User: What surface of the target does this binder cover? It is an 84-residue minibinder against a DUF1990 domain-containing protein.

Target: MPRGYNVDRNRILLGRGENTWRAAVKAIRTWQMFNMPWIRLYSPSAPIQVGTGVAILVQHFGFYSLNAARIVYVVDENGTVARYGFAYGTLAEHAESGEERFTVEWNRSQDEVWYDILAFSRPQKMLARVGYPLSRMLQKRFTEGSKAAMLRAASAK

Starting binder: MTEKARSVLSRIRELFRRLLRGNWREVPRAARELARELKREGVTEEDLVAAYLAYSEEVEENYNPEEQRRAIRLFNLVFRLVMR

Modelled complex:
């Protein structure tokens, strides 16, 4: 990792088995990691592919911000640990520049399915990180909400 | 993209170019005027979002970072005024 970047990693066990894995992959494809009352994702049928742009409306106390992000790479790996997901980068807005990666992983040897959020940031704007103290609270709120949303989506079937 | 979304894109582009050449004190008034027009024309949330995504891409390609921030702030202001 280049110097000057903050790296934050958050993980949660979604469950075990192939059915959990399939549900987790579907949850990523349907953007369920953004399924929170204070976030609205526009274009919820947007395909998971490089170049896909999404607009995200975030409700703050008393106002909204409309944020844009674009998928910069897709993860689709098989093997002893299967992985599926993507990373997006923020479009040109002031604050921290950065990249967030959302993946699900199936460790077949342990038969565990995990959801993983990996964030790389510098002093520039990110969706969950706007350059003021409130942004740290919103980042934690996003991470916890996203883990809960993915757990719900993976458990529903 | 719908015809209304293309119209929003065209009008925000033109407004921003005018503001870049002129007086930024006009931004609140100009944004309110555009938002009123878009409301009267029945512009939907989906139209605005489609226009925003397209505008964000062309802004990234065509402007320096400070201008990019101003363009995005202008769109956000118009968006909030229409959706009020």
């Amino acid at each position: 990792m280049p110097r000057g970047y903050n790296v934050d990693r958050n993980r949660i066990l979604l469950g075990r088995g192939e059915n959990t894995w399939r549900a987790a992959v579907k949850a990523i494809r349907t953007w369920q990691m953004f399924n929170m009352p204070w976030i609205r994702l526009y274009s919820p049928s947007a395909p998971i592919q490089v170049g896909t742009g999404v607009a995200i409306l975030v409700q703050h106390f008393g106002f909204y911000s409309l944020n844009a992000a674009r998928i910069v790479y897709v993860v689709d790996e098989n093997g002893t640990v299967a992985r599926y997901g993507f990373a997006y980068g923020t479009l040109a807005e002031h604050a921290e520049s950065g990249e967030e990666r959302f993946t699900v992983e199936w460790n077949r040897s342990q038969d565990e399915v995990w959801y993983d959020i990996l964030a790389f940031s510098r002093p520039q704007k990110m969706l969950a990180r706007v350059g003021y103290p409130l942004s740290r609270m919103l980042q934690k709120r996003f991470t916890e909400g996203s883990k809960a949303a993915m757990l719900r989506a993976a458990s529903a079937k | 993209m719908t015809e209304k979304a293309r119209s929003v894109l065209s009008r925000i582009r033109e407004l921003f170019r005018r503001l870049l050449r002129g007086n930024w004190r006009e931004v609140p008034r100009a944004a309110r005027e555009l938002a009123r027009e878009l409301k009267r024309e029945g512009v939907t949330e989906e139209d605005l979002v489609a226009a925003y995504l397209a505008y964000s891409e062309e802004v990234e390609e065509n402007y320096n970072p400070e201008e990019q921030r101003r363009a995005i702030r202008l769109f956000n202001l118009v968006f909030r005024l229409v959706m009020r």

Reply: It covers a set of strands, bearing the target's R40, Y42, G53 to A55 and Y64 to A68, and a neighboring loop around L91 to H94. The binder lays its third and fourth helices across them. All structures and outcomes here are computed from modelled interfaces, not measured.

User: What happens to affinity when the first step introduces E45→D/N76→F into the binder?

Reply: Predicted affinity falls sharply. Binder E45, on helix 3, forms a salt bridge with target R40 and a hydrogen bond with Y42, while N76, on helix 4, hydrogen-bonds to the target's backbone at L66. The variant cannot be placed reliably, and neither replacement can be blamed alone.

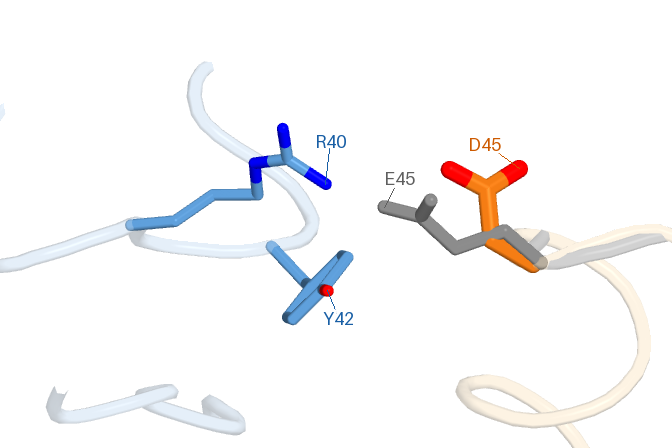
E45→D laid onto the earlier pose near target R40 and Y42, with the old side chain gray, the new one orange and target residues blue. Each close-up shows one of several predicted models, with close polar atoms joined by dashes; a bond that most other predictions lack is treated as absent in the text.

User: Would passing over E45→Y mean missing a better binder?

Reply: No, predicted binding is far weaker, so the starting design stays. Again no dependable pose emerges. Tyrosine is bulky and uncharged, so it probably cannot stand in for glutamate beside target R40.

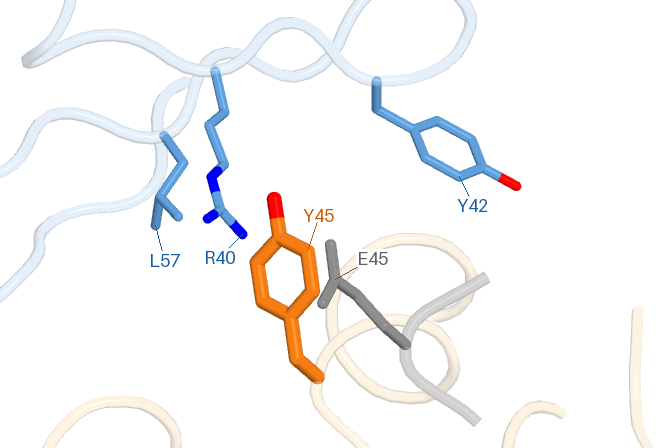
E45→Y beside target R40, Y42 and L57.

User: Does R73→V give better affinity than the starting design has?

Reply: Yes, predicted affinity is better, and this becomes the best design so far. Neither side chain at this helix 4 position keeps a consistent contact with the target, so the contacts leave the gain unexplained.

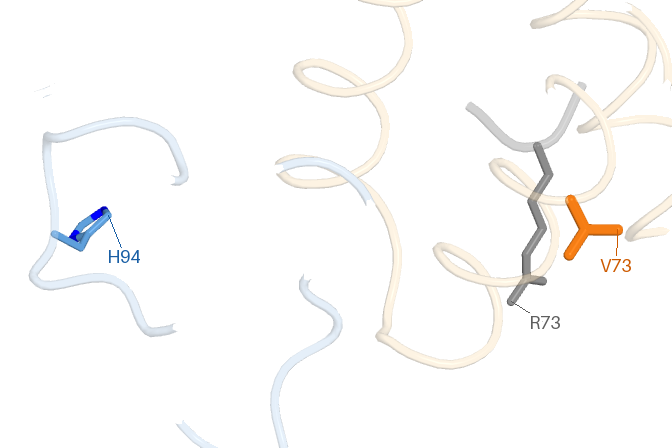
R73→V with target H94.

User: How does L53→F change affinity?

Reply: It is predicted to lower it greatly and is not kept. Binder L53, on helix 3, rests against target V54 and A55. The variant has no trustworthy pose, but a rigid ring may fit this patch less well than leucine.

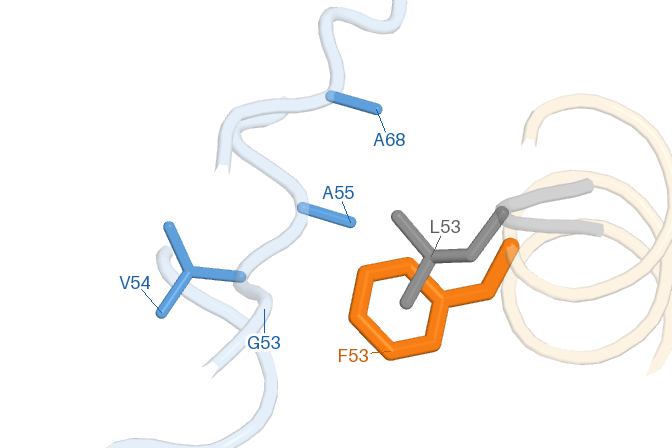
L53→F near target G53, V54, A55 and A68.

User: Would E61→W/N76→V be worth keeping for binding?

Reply: No, computed binding declines steeply, and the variant's placement is uncertain. Binder E61, on helix 3, has no regular partner, whereas N76 bonds to the target's backbone at L66. Valine's side chain cannot make that bond, a plausible cost, though the tryptophan may also contribute.

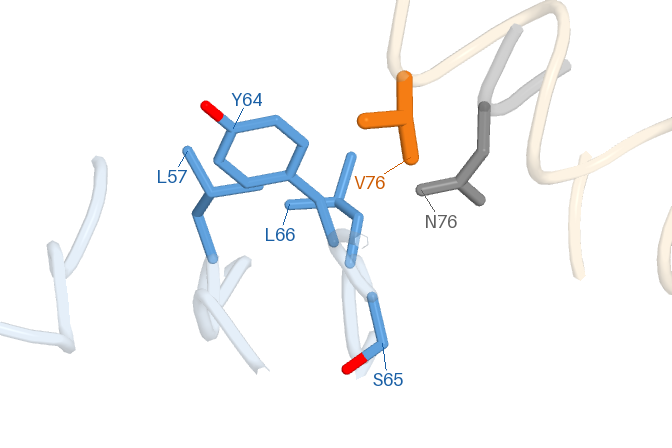
N76→V near target L57, Y64, S65 and L66.

User: Is binding lower or higher after I72→H/M83→R?

Reply: Higher, by prediction, and both join the best design so far. Neither original helix 4 residue engages the target consistently. Now H72 lies against target A92, and R83 lies along target Y64 and hydrogen-bonds to it, despite the like charge of target R40 nearby. Binder R80 also settles against that tyrosine. The added contacts probably help, though this step cannot divide the credit.

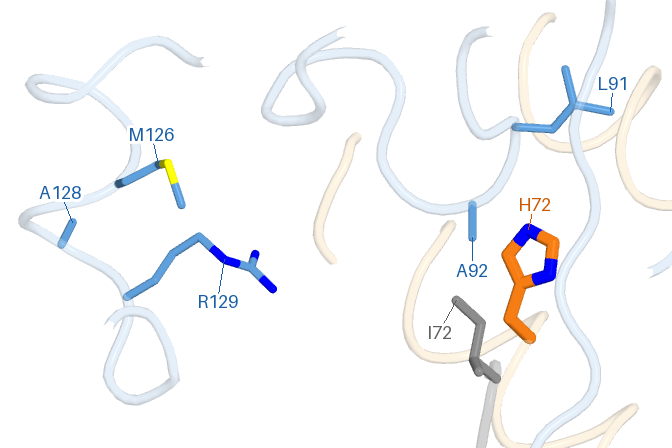
I72→H with target residues including L91 and A92.

User: What happens to affinity with E45→M/E60→S/R80→Q?

Reply: Predicted affinity falls, so these are set aside. M45 still touches target Y42 but loses the hydrogen bond to it and the salt bridge to R40. S60, on helix 3, trades a salt bridge with target R70 for a graze of L91. Q80 keeps the backbone bond to target Y64 but no longer nestles against it, and binder R83 loses its bond there. The missing charge pairs are likely contributors.

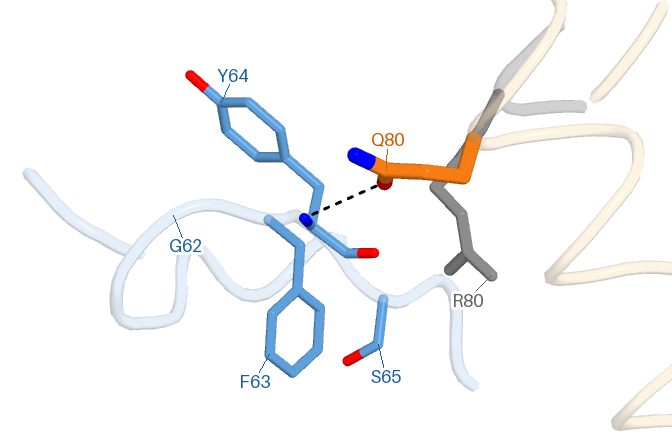
R80→Q near target G62, F63, Y64 and S65.

User: If I skip R69→H, do I miss a better binder?

Reply: No, it is predicted to bind about the same, and R69 stays. This helix 4 arginine only brushes target E93, and histidine has no lasting contact. Binder F79, R80 and R83 also lose contacts with target Y64, without an evident cost.

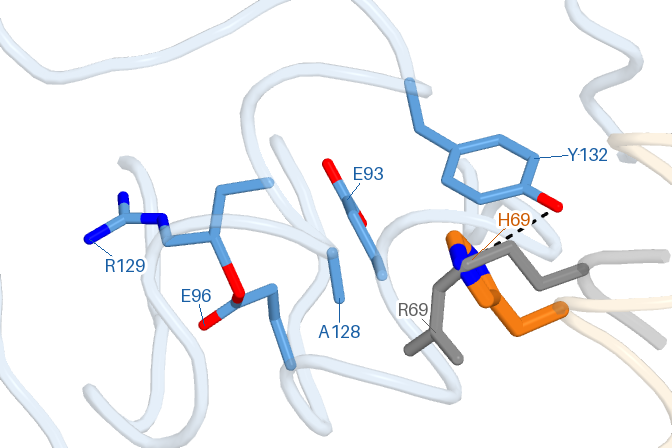
R69→H with target residues including E93 and E96.

User: Does Y52→M/P65→A/R83→I give better affinity than the best design so far?

Reply: No, predicted affinity is poorer. Binder Y52, on helix 3, spans target L66, N67 and A68 and hydrogen-bonds to the backbone of L66; methionine retains only the packing against L66. A65, on helix 4, skims target A95 and E96, and I83 gives up arginine's hold on target Y64. The losses at either 52 or 83 could account for the decline.

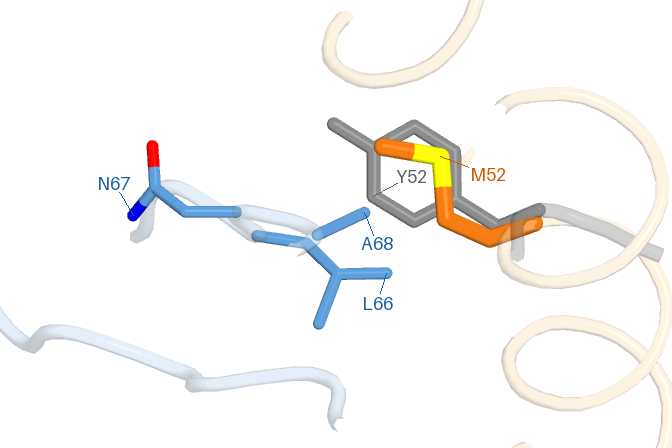
Y52→M beside target L66, N67 and A68.

User: How does E45→D/R83→I change affinity?

Reply: It lowers predicted affinity, and neither is kept. D45 still meets target Y42 but makes neither the hydrogen bond to it nor the salt bridge to R40, suggesting that reach matters as well as charge. Binder I83 and F79 are also out of contact with target Y64, so the cause may be shared.

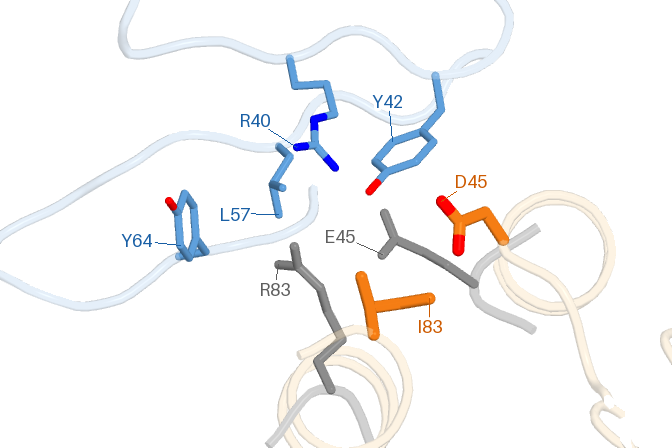
E45→D/R83→I with target R40, Y42, L57 and Y64.

User: Would R83→M alone be worth adopting?

Reply: No, modelled binding declines. Restoring methionine removes this position's hydrogen bond and packing with target Y64, and binder F79 and R80 stop leaning on that residue too. This isolates R83 as useful: its contacts apparently outweigh any repulsion from target R40.

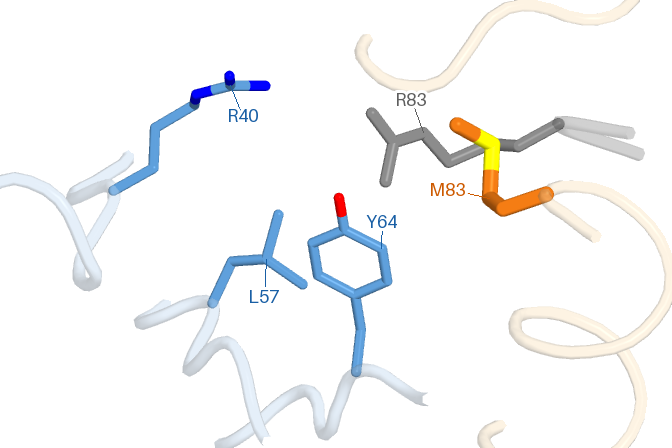
R83→M near target R40, L57 and Y64.

User: Is binding lower or higher after F79→M?

Reply: Much lower in the prediction, so F79 stays. Its ring, on helix 4, sits against target Y64 and L66, while methionine only grazes Y42 and L66. A flexible chain seems a poor substitute for a broad aromatic face, even though binder E46 gains contacts with target R40 and Y42, and binder L53 with target A68.

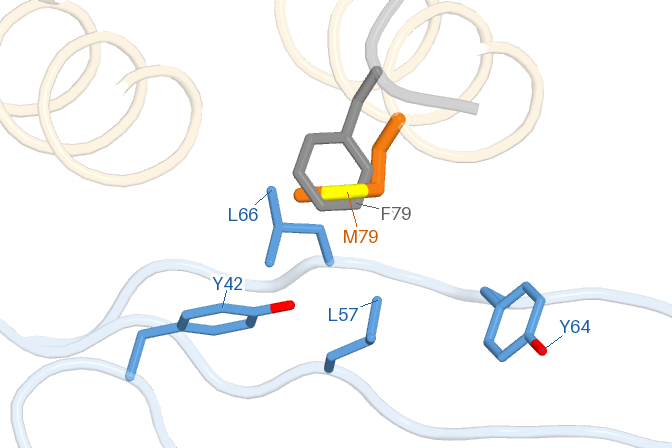
F79→M among target Y42, L57, Y64 and L66.

User: What happens to affinity when E46→Y/S56→Y/E60→D goes in?

Reply: Computed affinity falls, and these helix 3 replacements are dropped. Y46 gains a hydrogen bond to target R40 and contact with Y42, and Y56 reaches target A68 as well as L91. The shorter D60, however, loses the salt bridge with target R70 and just brushes E93. That loss may outweigh the additions, or the tyrosines may carry costs of their own.

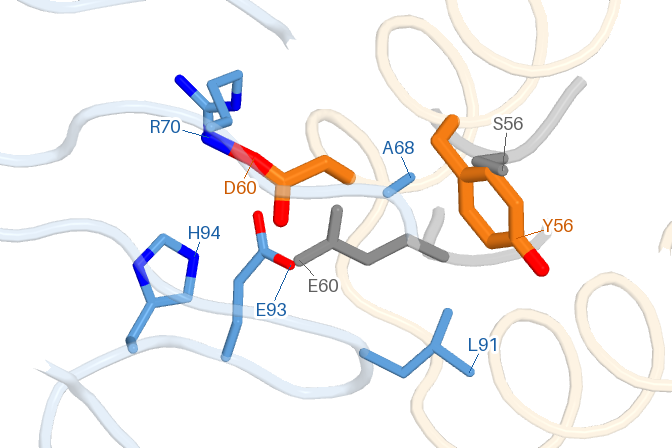
S56→Y/E60→D with target A68, R70, L91, E93 and H94.

User: Would leaving out L53→F, now with H72 and R83 present, mean missing a better binder?

Reply: No, expected binding drops a long way. The ring keeps leucine's contacts with target G53 and V54 but exchanges A55 for A68. Elsewhere, binder E60 loses its bridge to target R70, and F79 and R83 lose contacts with target Y64, suggesting that the bulk disturbs how both helices sit.

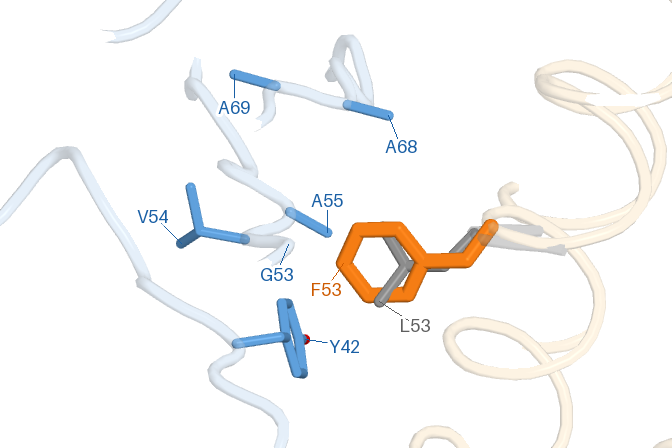
L53→F with target residues including G53, V54, A55 and A68.

User: Does V73→R give better affinity than the best design so far?

Reply: Yes, predicted affinity improves, and the original arginine is carried forward. It makes a glancing contact with target E93 that valine lacks. Opposite charges may help, but the reverse replacement is also favored before H72 and R83 arrive. The effect may depend on context, and so faint a contact does not settle it.

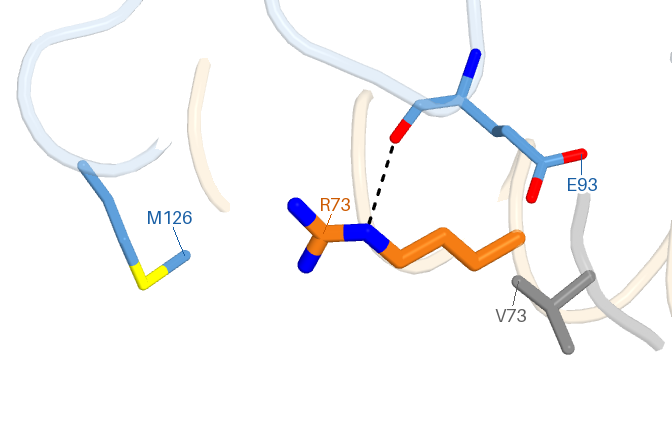
V73→R with target E93 and M126.

User: How does L53→F change affinity with R73 restored?

Reply: It again lowers predicted affinity greatly, so leucine stays. Both side chains meet target G53, V54 and A55. Binder F79 shifts from target Y64 to L57, and N76 loses its packing against target L66. Across these backgrounds, the likeliest reading is that the ring is too large for the spot.

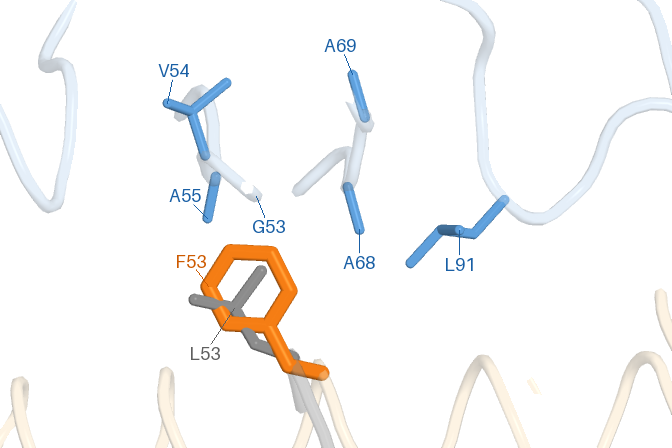
L53→F with target G53, V54, A55, A68, A69 and L91.

User: Would V49→Y be worth keeping for binding?

Reply: No, predicted binding declines. Valine, on helix 3, touches target Y42, while tyrosine also reaches R40, A55, L57 and L66. Other helix 3 residues gain contact with Y42, but binder E45 lets go of it, and F79 leaves target Y64. The large ring may win its contacts at its neighbors' expense.

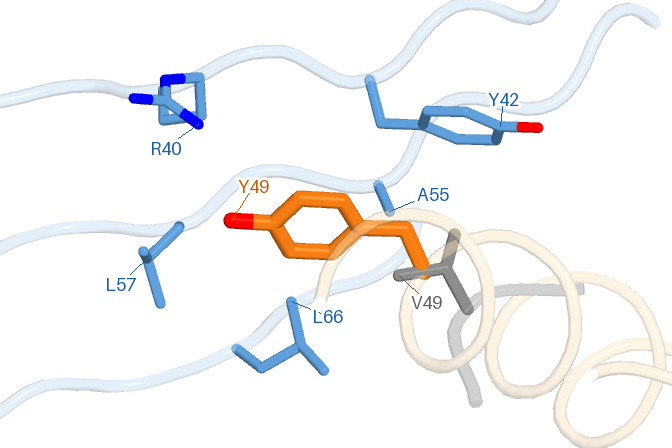
V49→Y among target R40, Y42, A55, L57 and L66.

User: Is binding lower or higher after A30→G/V49→L/L74→F?

Reply: Higher, as modelled, and all three are kept. L49 preserves valine's contact with target Y42, and binder E46 and A50 join it there. Binder E45 moves from target Y42 to L57, and L53 loses target A55. Positions 30, on helix 2, and 74, on helix 4, have no sustained target contact before or after. Leucine may fit better, but it is not tested alone, and similar shifts accompany V49→Y, so the contacts explain little.

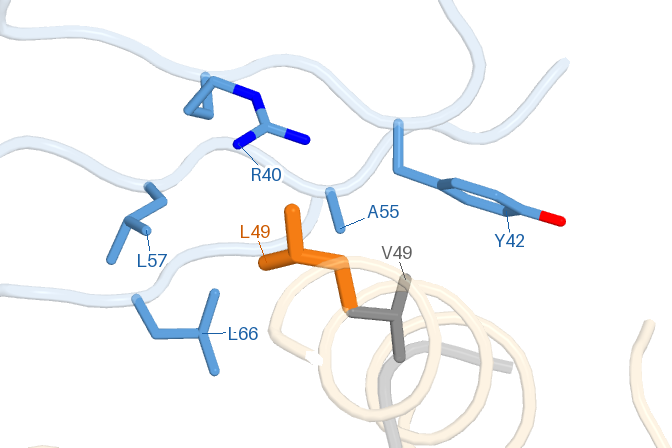
V49→L among target R40, Y42, A55, L57 and L66.

User: Which design comes out best overall?

Reply: The one carrying A30→G/V49→L/I72→H/L74→F/M83→R. It is predicted to bind far better than the start, with a confidently modelled interface.

Final binder: MTEKARSVLSRIRELFRRLLRGNWREVPRGARELARELKREGVTEEDLLAAYLAYSEEVEENYNPEEQRRAHRFFNLVFRLVRR

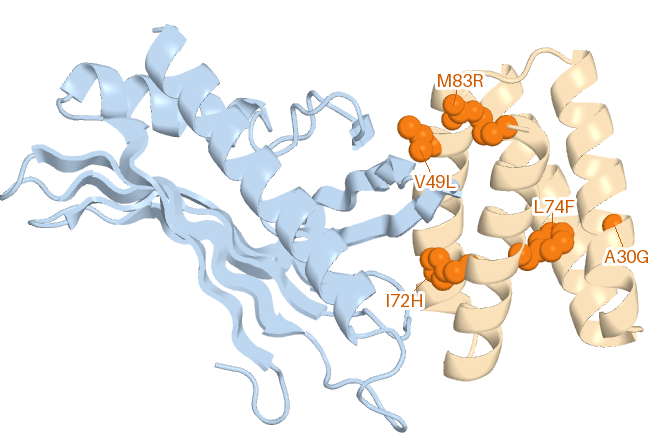
The final complex, with the target pale blue, the binder pale orange and side chains that differ from the start as orange spheres.

User: What does this target want from a binder?

Reply: On helix 3, the predictions favor glutamates at 45 and 60, long enough to pair with target R40 and R70. Between them, they favor a moderate aliphatic side chain at 49 against target Y42, tyrosine at 52 bonding to the target's backbone at L66, and leucine at 53 over target G53 and V54.

On helix 4, they favor asparagine at 76 for another backbone bond to target L66, phenylalanine at 79 against target L57, Y64 and L66, and arginines at 80 and 83 engaging target Y64. Binder H72 and R69 meet the target's loop at A92 to H94, though histidine is tolerated at 69. The preferences at 52, 60, 72, 76 and 80 are less certain because they come from combined replacements.

The predictions disfavor phenylalanine at 53, tyrosine at 45 or 49, and methionine at 79 or 83, along with the combinations that shorten or neutralize those glutamates. Extra contacts from a larger side chain are no guarantee of better predicted binding.